Target, shikimate kinase from Pontibacillus: MMNIYLIGFMGSGKSSVGKELATSLGVSFIDTDSYIEEVTQKSIPAIFAEQGEDGFRSHESDALERLSTKEAVIATGGGIIEIPENKDIMTKNGIIVYLHTNFETISKRLQEDENRPLWNQDLDKRKALYERRLPLYRQFAHYVVETDDKEVETLIHELKEVIKSS

Starting minibinder, 88 residues: RRRFSAEDLDEDLVDLLEKLLERLYRKLENGKDDEGDSDFDGDDEEFFVEFYRKLKKIEKETSDEEYKKKRKEIIQEFLDFLYLAYVG

The predicted pose of the binder on its target:
């Protein structure tokens, strides 16, 4: 098995669905953000503070290269699609599946995680980010799986069918 | 999802993020030629400087001890946006 890369907006279930998929397939689960923190020995906020976005994106691309020989389910950060070369790295080493979740569902999930009085103040910027990234996720993806209103078991079944057809 | 409670934020990290906000504010104030040399999206950088302005206002209005407590709330707001926009 090659790598299975999960892409999608924050709140789309990449980590939770990814973990369940990895268990069902009997393979490792890797989160690129956690991997970056492990190999750099720095928190992601510290990387941004010291190196900016360009530094963080470089660490993301490096992580994809280092993980290229794994046979794992890999959950990526929401911004993985901001660097076009990441598509080539992922395509060479596996398949890319976009977990699509409607913005309304993502917003509801983030509001329910509430000690964030400012989520509503930033809503317009968060919606604009979602809308800007939507075509990028679709352009990167080899396959799209719709997540809204589905049980995890149904999603795992669909993901396995996608993997079989690849 | 990576989220920090304001009370749990490490002081060294808060200092680093405050320095980042100051750098972004100075960059915008100096009128930098930014199309090819931006730490972040230019519209987001203008938004980020509002966090720095909030910090400076609180610093002027409070004691050093009160400032250290209040700045964590502003830094947590910035961190939440940063994660949404660039990490998550």
């Amino acid at each position: 098995m090659m790598n299975i890369y999960l892409i999608g907006f924050m709140g789309s279930g990449k980590s939770s669905v990814g973990k369940e998929l990895a268990t069902s397939l009997g393979v490792s689960f890797i989160d690129t953000d956690s991997y970056i923190e492990e190999v750099t020995q720095k928190s992601i906020p510290a990387i941004f503070a010291e190196q900016g976005e360009d530094g963080f994106r470089s660490h993301e691309s490096d992580a994809l290269e280092r993980l290229s020989t794994k046979e794992a389910v890999i959950a990526t950060g929401g911004g993985i699609i901001e660097i076009p070369e990441n598509k080539d790295i992922m395509t060479k080493n596996g398949i890319i599946v976009y977990l699509h979740t409607n913005f309304e569902t993502i917003s509801k999930r983030l509001q329910e995680d509430e000690n964030r009085p400012l989520w509503n103040q930033d809503l317009d910027k968060r919606k604009a980010l979602y809308e800007r990234r939507l075509p990028l996720y679709r352009q990167f993806a080899h396959y799209v799986v719709e997540t809204d209103d589905k049980e995890v078991e149904t999603l795992i079944h669909e993901l396995k069918e996608v993997i079989k057809s690849s | 999802r990576r989220r920090f409670s304001a009370e749990d934020l490490d002081e060294d990290l808060v200092d680093l993020l405050e320095k980042l906000l100051e750098r972004l504010y100075r960059k915008l104030e100096n009128g930098k030629d930014d199309e090819g040399d931006s730490d972040f999206d230019g519209d987001d950088e203008e938004f980020f400087v509002e966090f720095y302005r909030k910090l400076k206002k609180i610093e002027k209005e409070t004691s050093d001890e009160e400032y250290k407590k209040k700045r964590k709330e502003i830094i947590q707001e910035f961190l939440d946006f940063l994660y949404l926009a660039y990490v998550g």

The target site includes a nonpolar helical patch (Ile44, Pro45, Phe48, Ala49), loops bearing Met10 and Gly78, and the basic residues Lys14, Arg116, Lys125 and Arg126. The binder meets it mainly through helix 3 and the terminal Gly88. Every structure and outcome here is a computed prediction, not a laboratory measurement.

## Step 1

Are R3I, L16F and L82P likely to hurt the interaction?

Yes, predicted binding is far weaker, and the starting design remains the current lead. Binder Arg3 lies against target Arg116 and binder Leu82 against target Phe48, while the binder's Leu16 only grazes the site. The variant cannot be placed reliably. Proline may disrupt helix 3, though its effect is not isolated.

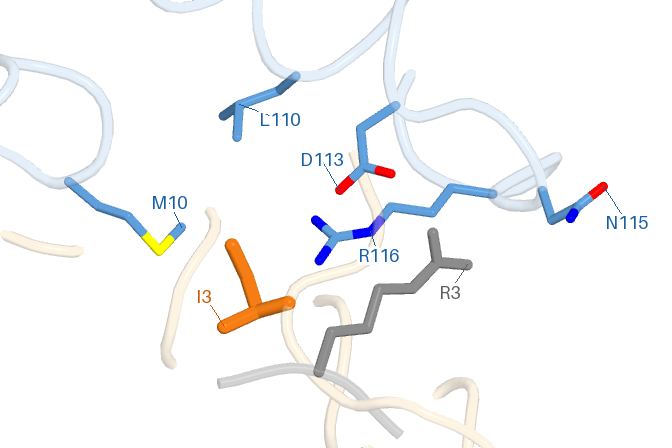
R3I, overlaid on the earlier pose near target Met10 and Arg116, with the old side chain gray, the new orange and the target blue. In every panel, a dashed line is a polar contact in that particular model; the description keeps to bonds found in a majority of the models.

## Step 2

How do F4W and A85M affect affinity?

Predicted affinity increases, and both edits are kept. In the binder's opening loop, Trp4 rests on target Ile44 and Pro45, where phenylalanine has no steady partner. In helix 3, Met85 packs against target Lys125, replacing a backbone hydrogen bond to target Arg133. Either larger side chain may help by burying more surface.

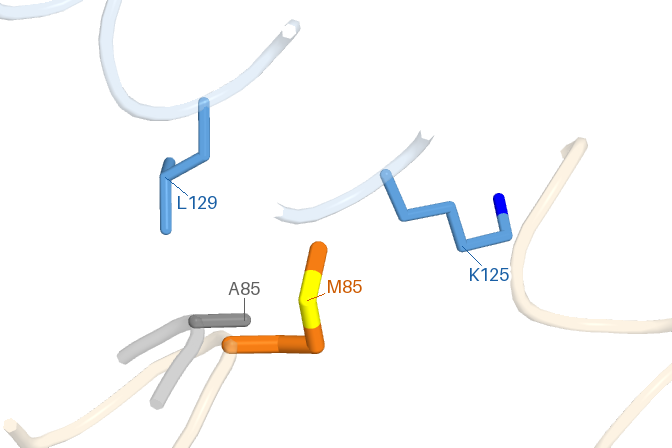
A85M beside target Lys125 and Leu129.

## Step 3

Do F40E and L79G make the binder stickier?

No, it is predicted to be less sticky, so both are dropped. Binder loop residue 40 loses target Phe48, and residue 79 in helix 3 loses target Pro45. Uncovering this nonpolar patch is a plausible cost, and glycine may also loosen the helix.

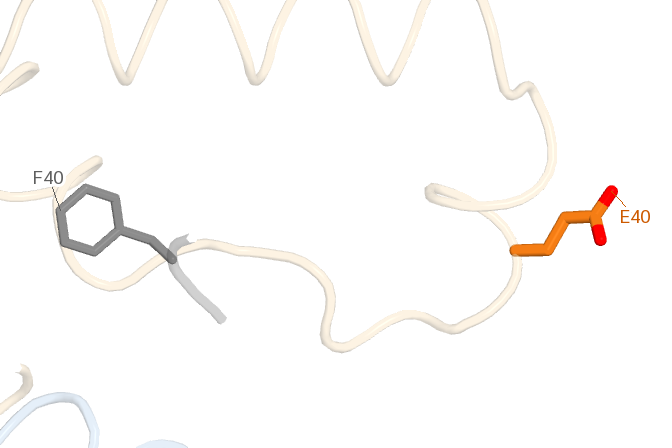
F40E, with the old binder overlaid on the new pose and no target residue near enough to draw.

## Step 4

Would R1F and Y86N weaken the interaction?

Yes, modelled binding weakens, and the current lead stands. Binder Phe1 gains a contact with target Met10. Binder Asn86 still touches target Phe48 and hydrogen-bonds to target Arg57, but lacks tyrosine's packing against target Glu53. Losing that ring may outweigh the new contact.

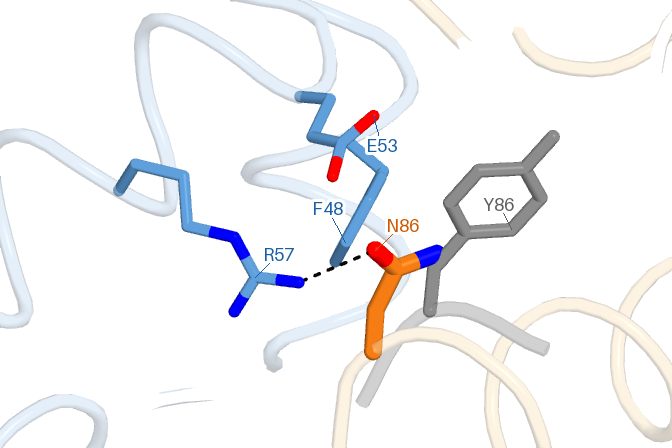
Y86N with target Phe48, Glu53 and Arg57.

## Step 5

What do R2K and L79F do to affinity?

Computed affinity decreases, and neither is kept. Binder residue 2 leaves the like-charged target Arg116, while binder Phe79 extends leucine's contact with target Pro45 to target Ile44 and Phe48. Both changes look favorable, so the contacts do not explain the loss.

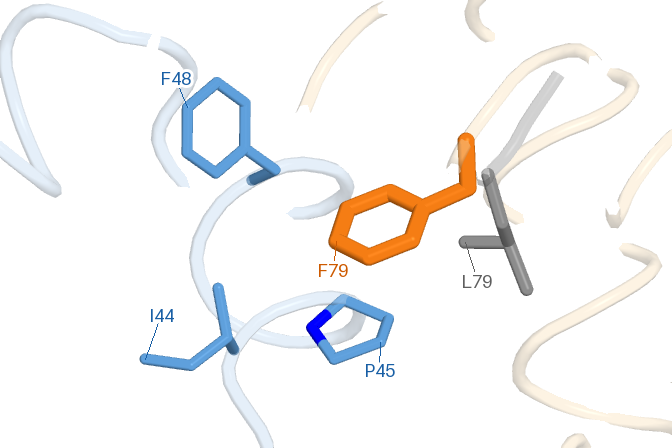
L79F with target Ile44, Pro45 and Phe48.

## Step 6

Is the binder stickier with R1S and R2K?

No, it is predicted to be about equally sticky, and the current lead stays. Binder residue 1 has no steady partner either way, and Lys2 only brushes target Arg116, against which the arginine packs. These side chains seem to contribute little.

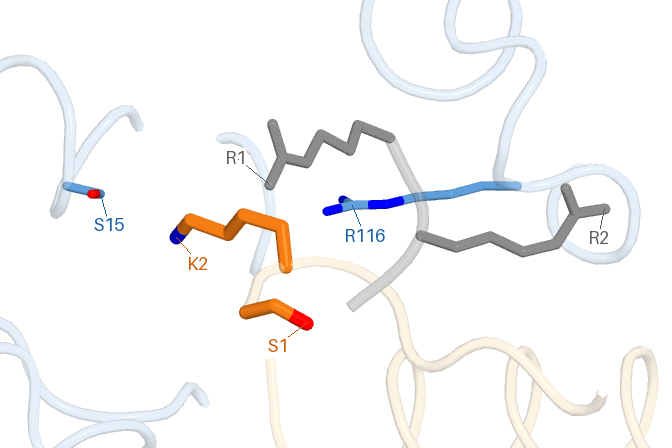
R1S and R2K near target Ser15 and Arg116, with the old binder overlaid on the new pose.

## Step 7

Are L20M, F40K and L84I likely to harm binding?

No, predicted binding stays about the same, and none is carried forward. Binder residue 20 still skims target Phe48 and Ala49. Binder Ile84 retains target Met10 and Trp119 but loses target Arg126. Binder Lys40 gives up target Phe48 with no net penalty, which suggests that L79G is the costlier edit in step 3.

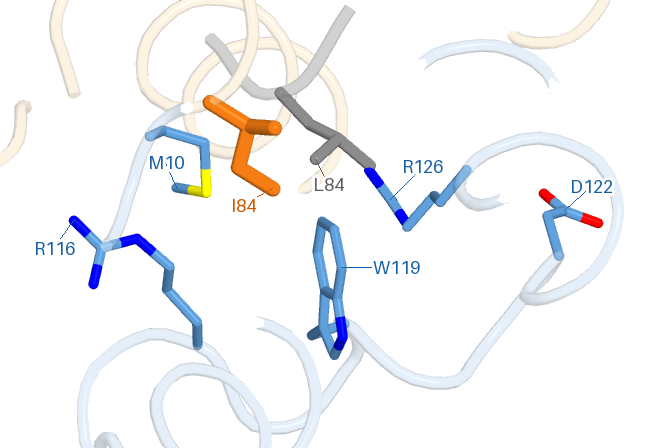
L84I among target Met10, Trp119 and Arg126.

## Step 8

What is the effect of R3K and F47Y on affinity?

Predicted affinity rises, and this becomes the current lead. In binder helix 2, Tyr47 keeps phenylalanine's contact with target Lys125, adds target Trp119 and turns packing against target Asp122 into a hydrogen bond. Binder residue 3 loses its salt bridge to target Glu37. The added hydroxyl is a plausible benefit, but the edits are not separated.

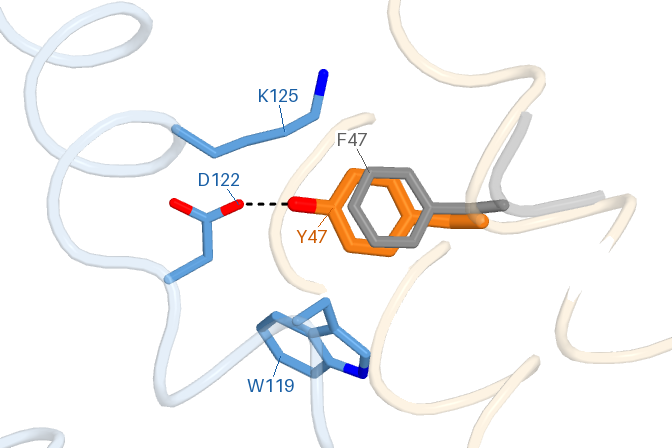
F47Y with target Trp119, Asp122 and Lys125.

## Step 9

Do L20Y, L79F and Y86F give a stickier binder?

No, the modelled binder is less sticky, and all three are set aside. In helix 1, Tyr20 adds target Phe48 and Gly52 to leucine's contact with target Ala49. Binder Phe86 preserves tyrosine's contacts. Binder Phe79 reaches target Ile44 as binder Trp4 loses it, so the rings may compete for room. L79F also appears in the weaker variant of step 5.

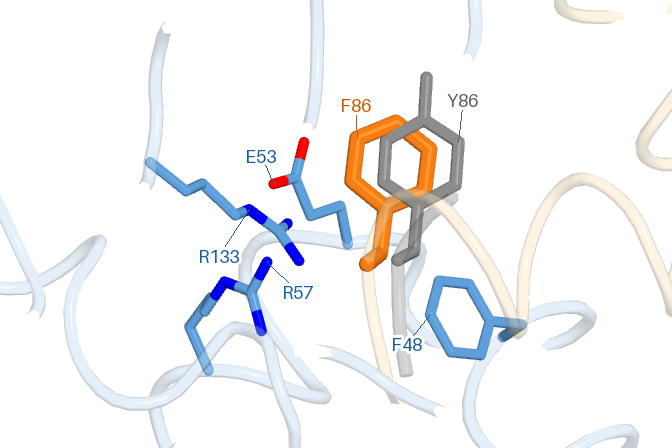
Y86F with target Phe48, Glu53, Arg57 and Arg133.

## Step 10

Would L9F, L20Y and L84E hurt the interaction?

No, they are predicted to help, and all three join the current lead. Binder loop residue 9, previously unengaged, now meets target Pro45, and binder Tyr20 covers target Phe48 as well as Ala49. Binder Glu84 keeps target Met10 and exchanges the target's Trp119 and Arg126 for its Leu110 and a salt bridge with its Arg116. An acid suits these basic surroundings, but the pose also shifts, and no single edit can take the credit.

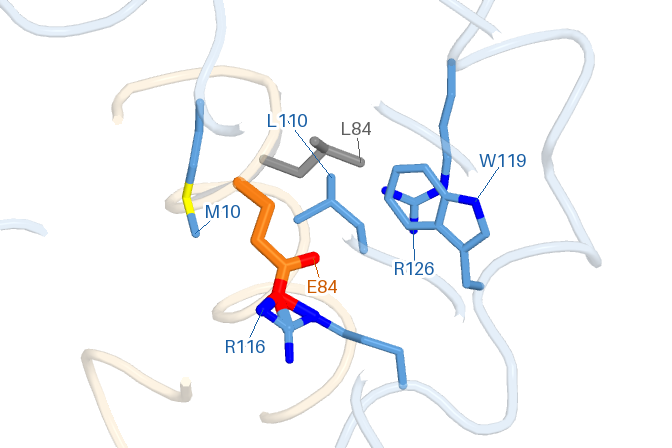
L84E among target Met10, Leu110, Arg116, Trp119 and Arg126.

## Step 11

How does affinity respond to L13I and G88N?

Computed affinity falls sharply, and both are discarded. In helix 1, residue 13 loses target Ala46. Binder Gly88 hydrogen-bonds through its backbone to target Lys14 and Gly78, whereas Asn88 engages target Met10 instead. The original niche probably has no room for a side chain.

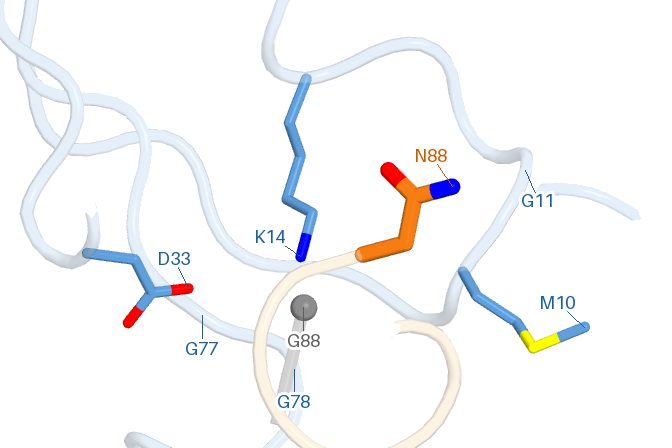
G88N near target Met10, Lys14 and Gly78.

## Step 12

Do Y20E, L79I and E84A make the binder stickier?

No, it is predicted to be far less sticky, and the current lead holds. Binder Ala84 loses the salt bridge to target Arg116 and the surrounding packing, and binder Glu20 loses target Phe48. Binder Ile79 still meets target Pro45 in a shifted pose. Undoing two of the contact gains from step 10 may account for the drop.

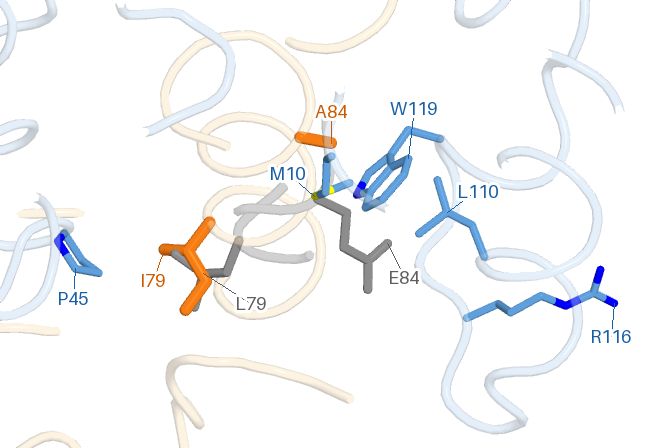
E84A and L79I with target Met10, Pro45, Leu110 and Arg116.

## Step 13

Are W4Y and Y86F likely to weaken binding?

No, predicted binding is about unchanged, and neither is adopted. Binder Tyr4 loses target Ile44 but, like tryptophan, touches target Pro45 and hydrogen-bonds to target Glu37. Binder Phe86 loses target Glu53, and its backbone bond moves from target Arg133 to Arg57. Both positions appear to tolerate another aromatic ring.

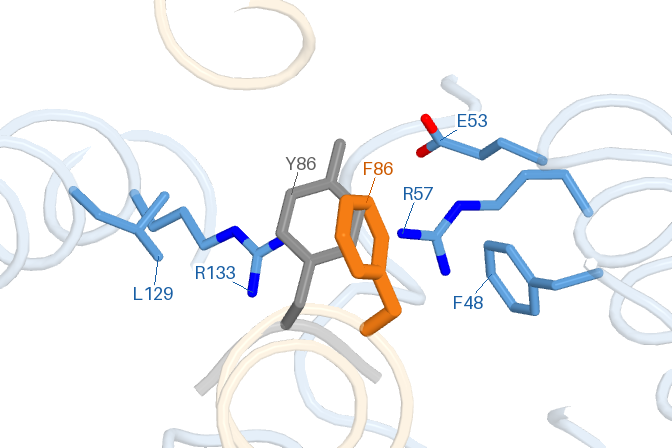
Y86F near target Glu53, Arg57 and Arg133.

## Step 14

What effect do R2K and E35R have on affinity?

They have no discernible effect on computed affinity, so the current lead stays. Binder residue 2 loses only a glancing contact with target Asn115, and binder loop residue 35 has no steady partner with either charge.

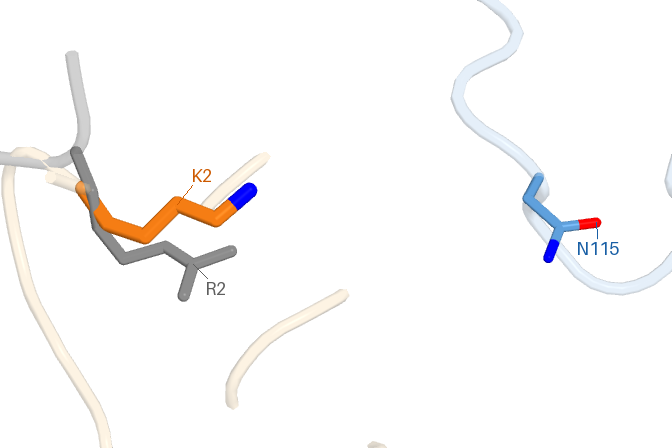
R2K beside target Asn115.

## Step 15

Is the binder stickier with L79F and G88N?

No, it is predicted to be much less sticky, and both are rejected. Binder Phe79 spreads from target Pro45 onto target Ile44 and Phe48, but the pose shifts and binder Asn88 again forfeits the bonds to target Lys14 and Gly78. This second large loss with G88N strengthens the case for glycine.

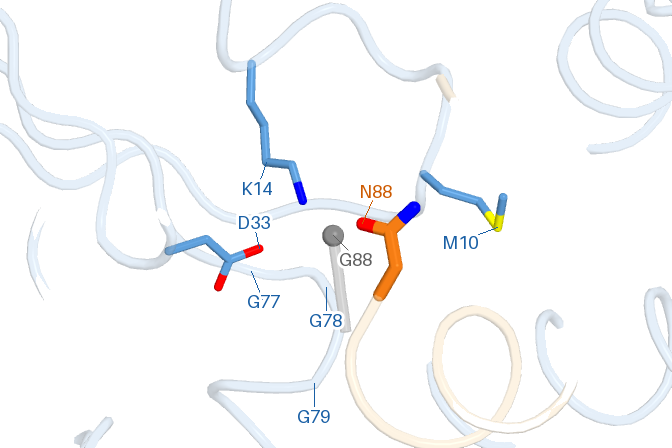
G88N with target Met10, Lys14, Asp33 and Gly78.

## Step 16

Would W4Y, F40L and F81V harm the interaction?

Yes, modelled binding weakens, and none is kept. Binder Tyr4 behaves as in step 13, and binder residue 40 has no steady contact before or after. In helix 3, Val81 touches target Trp119, whereas phenylalanine lies against target Arg126. Losing that ring may be responsible, although the pose also shifts and salt bridges to target Glu37 and Arg132 disappear.

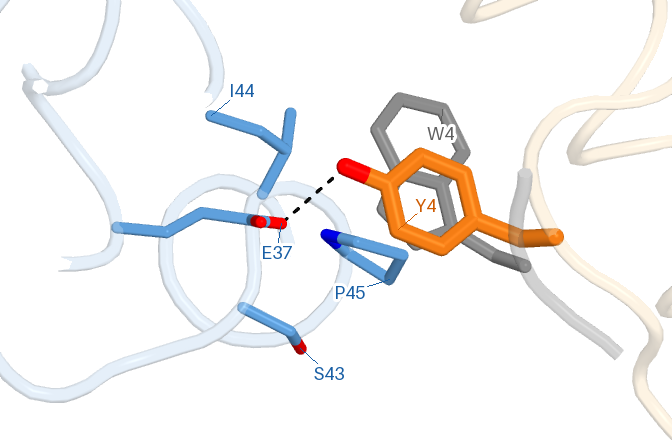
W4Y with target Glu37, Ser43, Ile44 and Pro45.

## Step 17

How do L16G and G36A affect affinity?

Predicted affinity is about the same, and the current lead is retained. Binder residue 16 only grazes the target around Ala49 in either form, and binder loop residue 36 stays unengaged, so there seems to be little contact to lose.

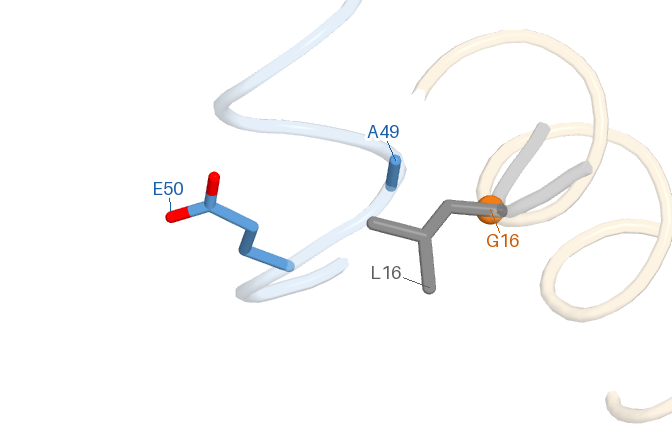
L16G near target Ala49 and Glu50.

## The resulting design

The best design comes from step 10. It carries R3K, F4W, L9F, L20Y, F47Y, L84E and A85M, and is predicted to bind far better than the start, with a confidently modelled interface.

Its sequence: RRKWSAEDFDEDLVDLLEKYLERLYRKLENGKDDEGDSDFDGDDEEYFVEFYRKLKKIEKETSDEEYKKKRKEIIQEFLDFLYEMYVG

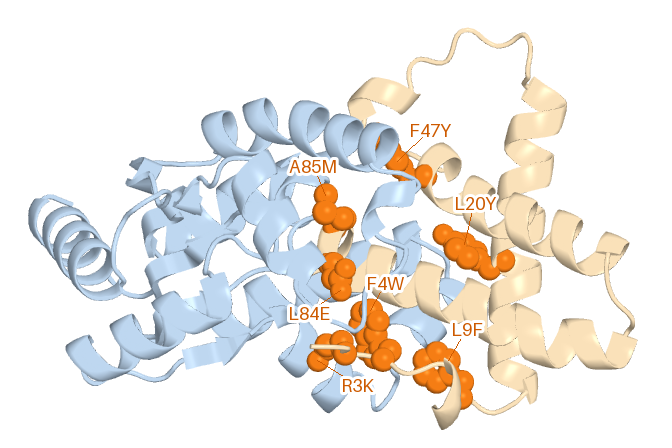
The final complex, with the target pale blue, the binder pale orange and side chains that differ from the start as orange spheres.

The predictions favor an interface carried by the end of binder helix 3. Val87 packs against target Ile44, Phe48 and Phe56, and a glycine at 88 offers its backbone to target Lys14 and Gly78. Nearby, they favor glutamate at binder position 84 for target Arg116, methionine at 85 for target Phe9, Trp119 and Arg126, and aromatic rings at binder positions 81 and 86.

Over the target's nonpolar patch from Ile44 to Ala49, the predictions favor aromatic side chains at binder positions 4, 9 and 20, with leucines at 79 and 82. In helix 2, Tyr47 ends up against target Lys125 and Leu129. All of these preferences are inferred from edits made in groups.

The edits tried at binder positions 2, 35 and 36 appear to offer little. The predictions argue against proline within helix 3, glycine or phenylalanine at 79, small replacements at 81, 84 or 86, and especially asparagine in place of Gly88.